# Side-chain changes in a minibinder against a bacterial HIRAN domain

A tryptophan in a loop rich in aspartate and asparagine marked one end of the binding site on the target, a bacterial HIRAN domain-containing protein. The rest of the site lay largely on two helices. All structures and binding outcomes described here were computational predictions, and none was measured.

Target sequence: MDKKNIIKALVWGMPDKLILPDVVSIQRSETKTSRHKKQGEILYLFRTRVAGLYFYDGYKNIGLFKHKDKVTLVAEPDNPYDWNAIEVFHTRTGIKLGYIPKDKNDALSSLIAGGFKVSGFIVEIISQKADTHQFDDEWRDIIIDIILEM

Starting binder, 92 residues: SEEEEKIFRLLLVVLNLYVKRGMKARGKSRKEIKKGLKWIDENKNSKVVKSQVSLIADPIAEALKKGEEGPSPETQKKLQDLSARTVLKELQ

Modelled complex:
Amino acid sequence: MDKKNIIKALVWGMPDKLILPDVVSIQRSETKTSRHKKQGEILYLFRTRVAGLYFYDGYKNIGLFKHKDKVTLVAEPDNPYDWNAIEVFHTRTGIKLGYIPKDKNDALSSLIAGGFKVSGFIVEIISQKADTHQFDDEWRDIIIDIILEM
Amino acid sequence: SEEEEKIFRLLLVVLNLYVKRGMKARGKSRKEIKKGLKWIDENKNSKVVKSQVSLIADPIAEALKKGEEGPSPETQKKLQDLSARTVLKELQ
Repeated sequence: MDKKNIIKALVWGMPDKLILPDVVSIQRSETKTSRHKKQGEILYLFRTRVAGLYFYDGYKNIGLFKHKDKVTLVAEPDNPYDWNAIEVFHTRTGIKLGYIPKDKNDALSSLIAGGFKVSGFIVEIISQKADTHQFDDEWRDIIIDIILEM
Repeated sequence: SEEEEKIFRLLLVVLNLYVKRGMKARGKSRKEIKKGLKWIDENKNSKVVKSQVSLIADPIAEALKKGEEGPSPETQKKLQDLSARTVLKELQ
């Protein structure tokens, strides 16, 4: 039984419409020789928006972020409101972007607690003026891909 | 082997997830669930935990042989309850 199939089974219990990115985009075979260290595999898990962006410093600093910038995931197992909560930080700046959405954090928090290396990167940055005439607010969103390194 | 160890570690994540879900469905508190997950970590090499990992792995392997993405939702719920019951019995 290979790791890709186990990951598919793990994600099965996530919300519908969660489609694991196929690992066909990036995959490395493990090659063991006396002179080489094991190379890791990178598995794409899912794409998501960052929840709560408006409430954190990433919102006003969105101009600092670029496509493909790395994000760091930090589990909050002692969070009194959601023990599956996972913070999302922009890695280079350390600025908090928000959280993994609650409907997508259950299996992901279990992966992190299991000692697996889970991270991500920005795939889209959206910043457009809100359609309100009295508050010149901007609609802002950050879309990330979550990856597992094995 | 090292690959088998990685597969075992991943199946332990599935076991932890199933116990968490199964205990939540049984109305267990966060403290009780954390105790169960801690027990699994402390006993991951025990016969009980290895047997539970095998019970989870078999339906996953069977579903994948049929070209399915994983066990049916009904099978998952059954396994989650079984895993939770087993851990609860070990706790007392």

The binder's first helix ran along the target's helices, its second met the target's W83, and its third lay near the target's N-terminus. Each step altered the best design so far and was compared with it.

## K6I

Relative to the starting design, K6I was predicted to bind better. In the binder's first helix, K6 had rested against target M150, close to the like charge of target K3. Isoleucine packed against K3 instead, probably replacing repulsion with a nonpolar contact. The change was carried forward.

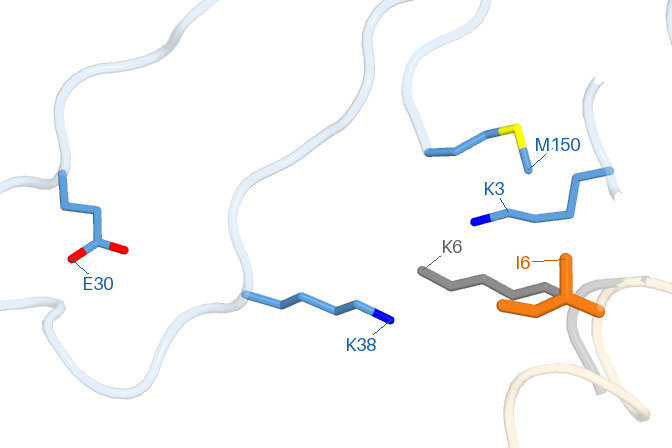
K6I near target K3 and M150, with the old side chain gray, the new one orange and target residues blue. The close-ups each come from a single predicted structure, whose polar contacts are dashed; only those that persist from model to model count as bonds in the text.

## E3Q+L10W

The predicted consequence of E3Q+L10W was greatly weakened binding, and the pair was dropped. In the first helix, Q3 lost the glutamate's salt bridge to target K3. Binder L10 had touched target K3, I6, I7 and F116; tryptophan left K3 and reached target L10, L111 and L148 as well. Either lost charge pairing or excess bulk could have been responsible.

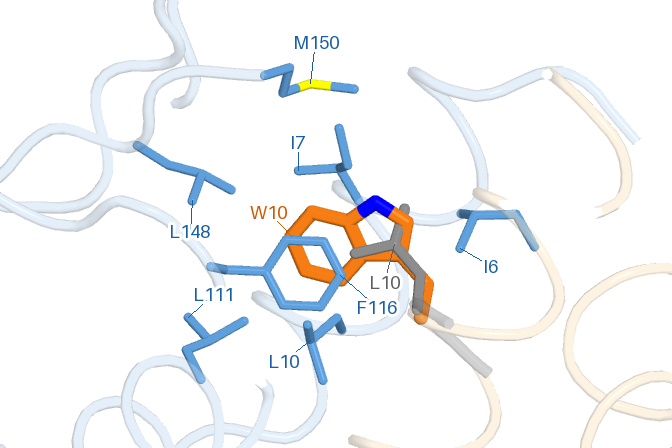
L10W among target I6, I7, L10, L111, F116 and L148.

## I6S

Introduced into the best design so far, I6S loosened predicted binding and was discarded. Serine still touched target K3 and added a hydrogen bond to it, while binder E3 lost its packing there. A small polar group seemed a poor substitute for isoleucine's nonpolar surface.

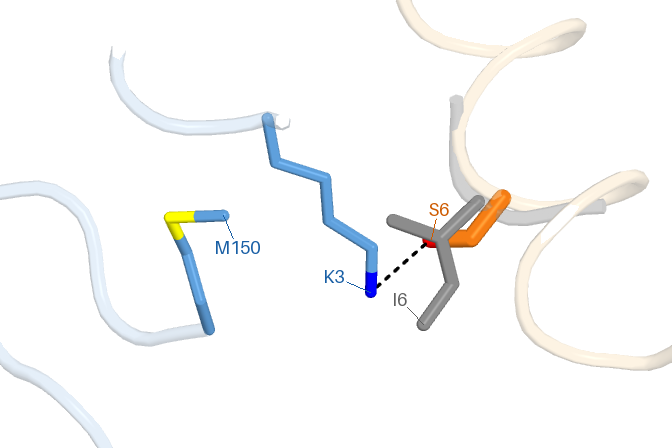
I6S near target K3 and M150.

## E69R

E69R could be called neutral for predicted binding and was not kept. In a binder loop, glutamate had touched target W12 and L20, whereas arginine touched only W12, suggesting that charge mattered little here. Elsewhere, binder E3 lost its salt bridge to target K3 without an evident net cost.

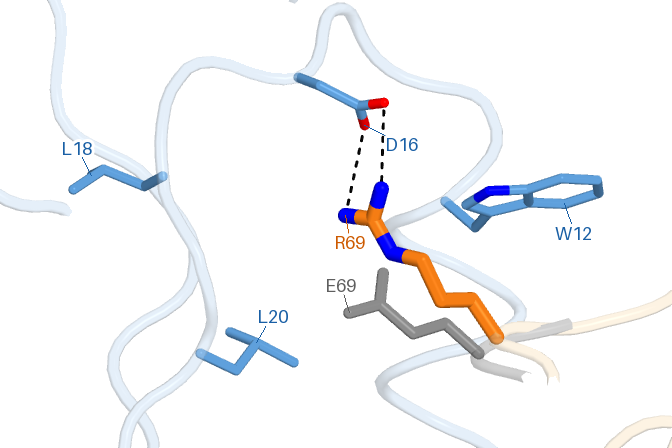
E69R near target W12, D16 and L20.

## V13I

Compared with the best design so far, V13I was expected to bind far worse and was rejected. In the first helix, valine had nestled among target L10, S110, L111 and F116. Isoleucine kept these neighbors and added G114, so the penalty plausibly came from forcing an extra carbon into an already filled space.

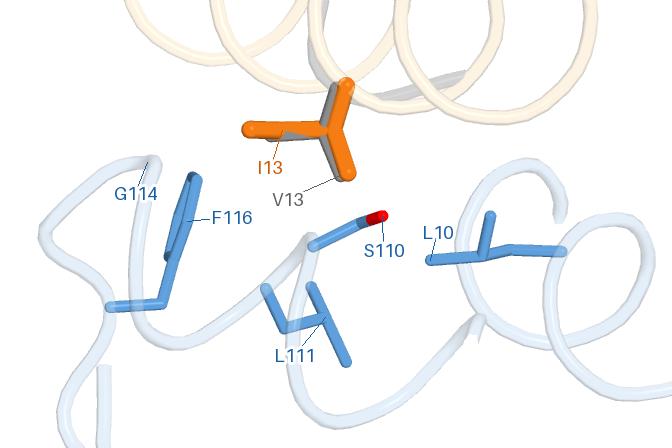
V13I among target L10, S110, L111, G114 and F116.

## K34D

The computed result of K34D was essentially preserved binding, and lysine was retained. In the second helix, K34 had lain against target W83, which the shorter aspartate only grazed. That contact appeared dispensable, although a new hydrogen bond from binder R30 to the backbone of target P77 may have compensated.

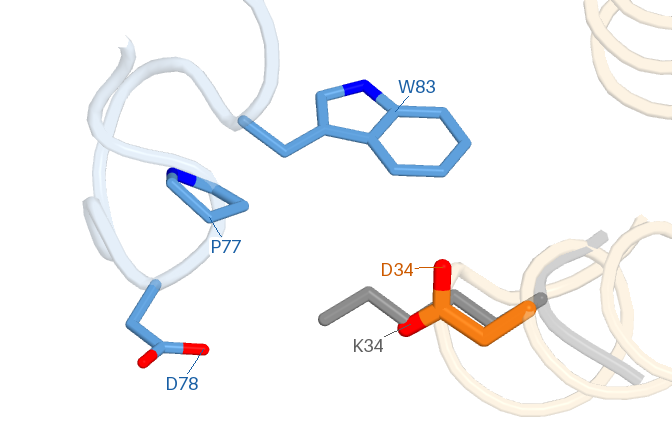
K34D near target P77, D78 and W83.

## V14S+L64V

Engineered together, V14S+L64V tightened predicted binding, and both were carried forward. In the first helix, serine largely gave up valine's contact with target L10; in the third, V64 touched target N5 as leucine had. Binder I7 gained contacts with target M1 and K3, and binder I60 with N5. Smaller side chains may have let the helices settle closer, but neither change was tested alone.

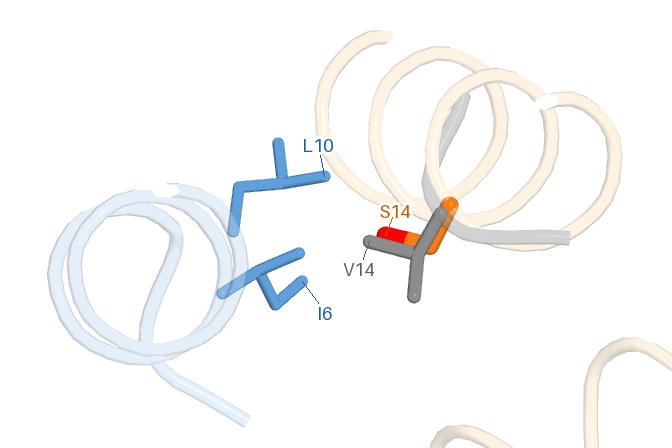
V14S near target I6 and L10.

## A61K

A61K amounted to a draw in predicted binding and was left out. Alanine in the third helix had scarcely reached target M1, whereas lysine packed against it. Contact with a potentially mobile chain end apparently offered little.

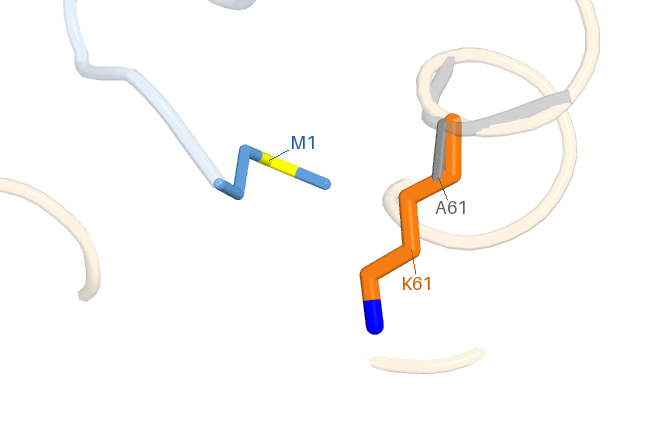
A61K beside target M1.

## R21Q+E69R

Against the best design so far, R21Q+E69R was predicted to bind worse and was set aside. In the first helix, glutamine lost R21's salt bridge to target D106. Binder residue 69 moved from target W12 to L20, and the binder's placement shifted. Since E69R alone had been neutral in an earlier design, the lost bridge was the likelier cause.

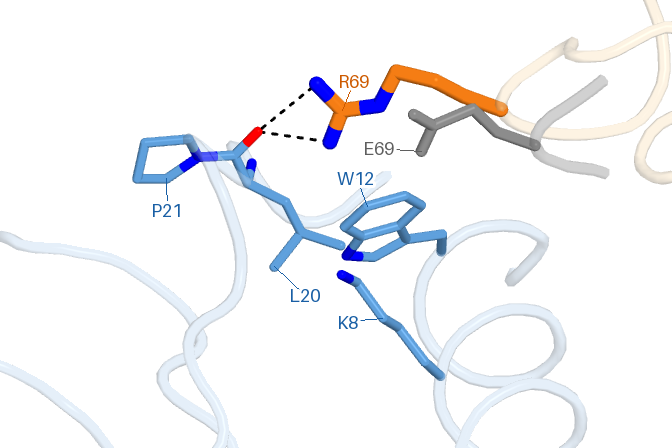
E69R near target K8, W12 and L20.

## R21Q+A61K

R21Q+A61K resulted in weakened modelled binding and was not adopted. Binder Q21 touched target P15 and hydrogen-bonded to D106 in place of the salt bridge, while K61 made no stable contact. The earlier neutrality of A61K again pointed toward position 21.

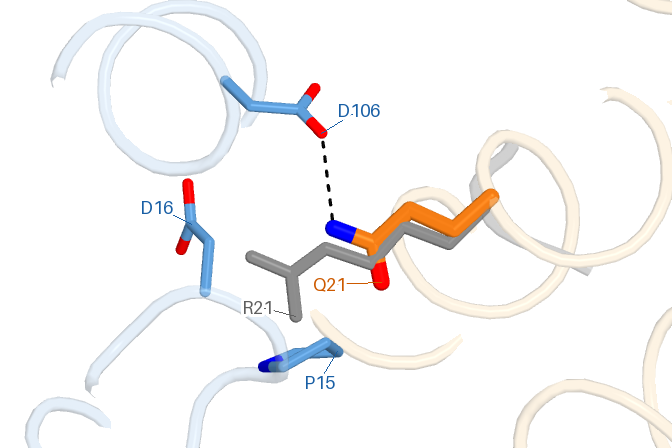
R21Q near target P15, D16 and D106, with the old binder laid onto the new pose.

## I6V+L17Y

Built into the first helix, I6V+L17Y sharply loosened predicted binding and was rejected. Position 6 by then only brushed the target, with either side chain. Tyrosine kept L17's contacts with target D106 and A107, adding target L10 and a hydrogen bond to the G13 backbone, but binder V13 lost touch with target L10. Crowding by the ring was plausible, though the two changes were not separated.

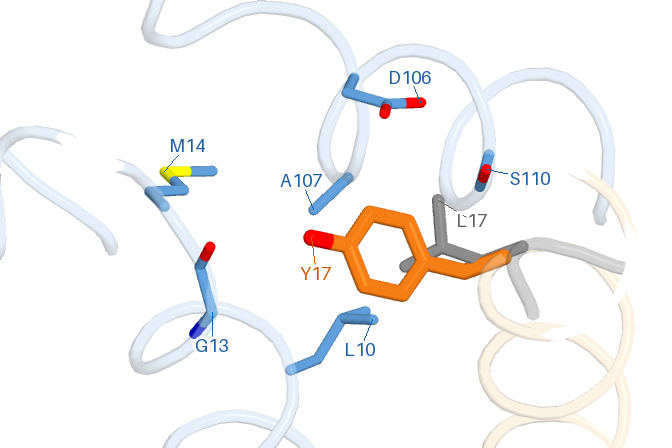
L17Y among target L10, G13, D106 and A107.

## R21Q

On its own, R21Q counted as a loss for predicted binding, so arginine stayed. Glutamine again touched target P15 and hydrogen-bonded to D106, and binder K20 formed a salt bridge with that aspartate. Neither apparently replaced the arginine's charge pairing, and this change could account for both earlier losses involving it.

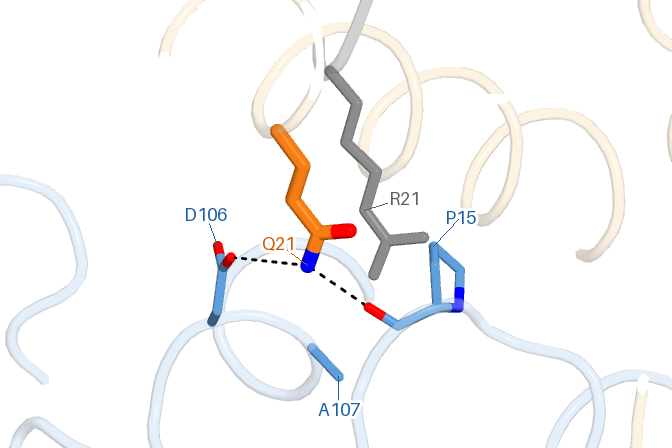
R21Q near target P15, D106 and A107.

## R21E+E69G

Relative to the best design so far, R21E+E69G was expected to bind far worse and was discarded. Binder E21 put a negative charge beside target D106, turning attraction into likely repulsion. G69 exchanged packing on target W12 for a backbone hydrogen bond with target A9. The charge reversal fitted the glutamine results, but added loop flexibility may also have contributed.

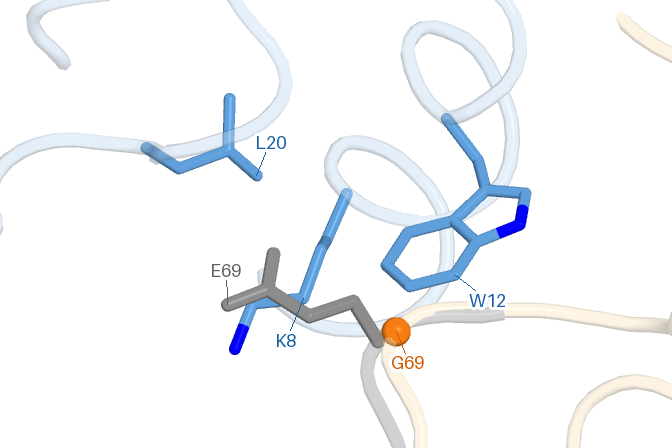
E69G near target K8, W12 and L20.

## E69R+E90Q

The outcome of E69R+E90Q was about the same predicted binding, and neither was kept. Binder R69 maintained contact with target W12 and added L20, again suggesting tolerance of either charge. Position 90, in the fourth helix, had no lasting target contact before or after.

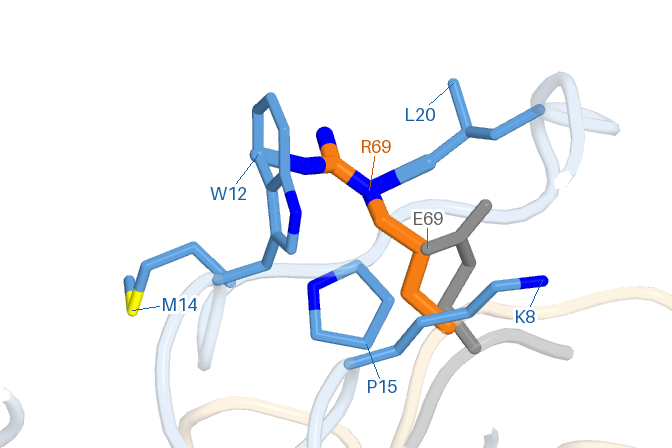
E69R near target W12, P15 and L20.

## E3R

Placed in the best design so far, E3R loosened predicted binding and was dropped. Glutamate had paired with target K3, despite lying near the like charge of target D2. Arginine made no stable contact, and binder I7 lost its packing on target M1, K3 and I6. Because the salt bridge had once disappeared without a net penalty, the lost packing may have mattered as well.

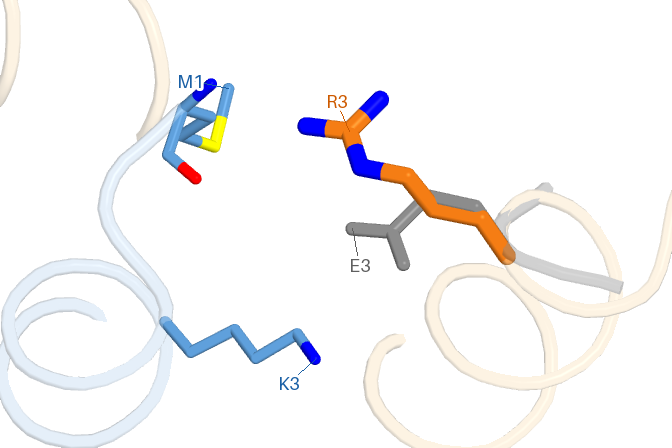
E3R near target M1 and K3.

## P59K

P59K was best described as neutral for predicted binding and was not retained. Neither residue at this third-helix position engaged the target steadily, which probably explained the indifference.

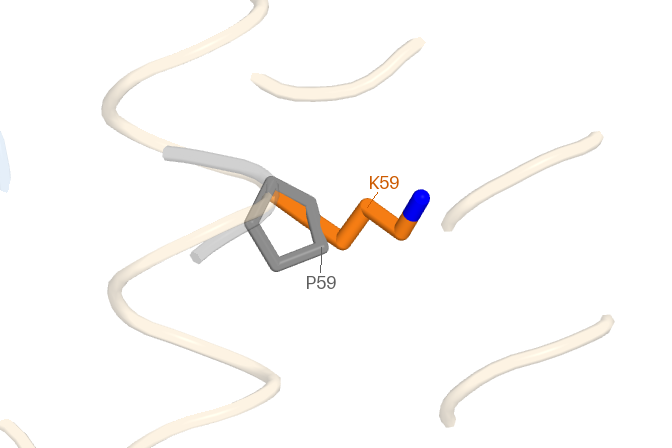
P59K, with no target residue close enough to be drawn.

## The resulting design and the target's preferences

The best design overall carried K6I+V14S+L64V. It was predicted to bind better than the start, with a confidently modelled interface.

Final sequence: SEEEEIIFRLLLVSLNLYVKRGMKARGKSRKEIKKGLKWIDENKNSKVVKSQVSLIADPIAEAVKKGEEGPSPETQKKLQDLSARTVLKELQ

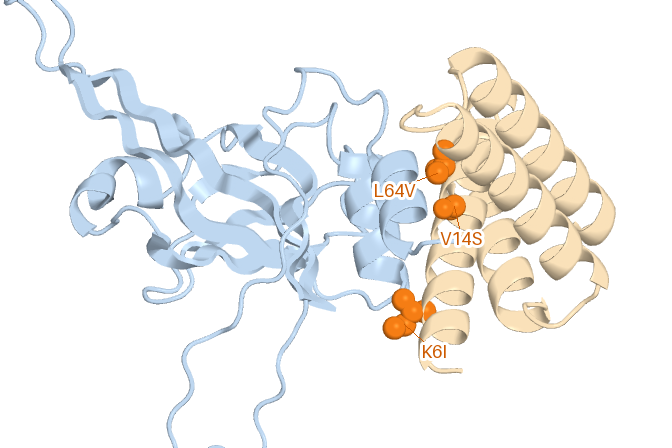
The final complex, with the target pale blue, the binder pale orange and side chains differing from the start as orange spheres.

The predictions favored a first helix with modest aliphatic side chains: I7, L10, V13 and L17 covered the target surface around I6, L10, A107 and F116. Charged residues flanked them, with binder R21 pairing with target D106 and, less clearly important, binder E3 with target K3. Isoleucine was preferred to lysine or serine at binder position 6, and smaller residues at 14 and 64 were favored as a pair. Binder K20, R30 and I33 surrounded target W83 but were never varied, while positions 34, 59, 61, 69 and 90 tolerated at least one substitution.

The predictions argued against enlarging binder V13, removing the positive charge at 21 or introducing one at 3. Large aromatics at 10 and 17 were also suspect, though tested only alongside other changes. In these models, the target favored close fit and complementary charge over added bulk.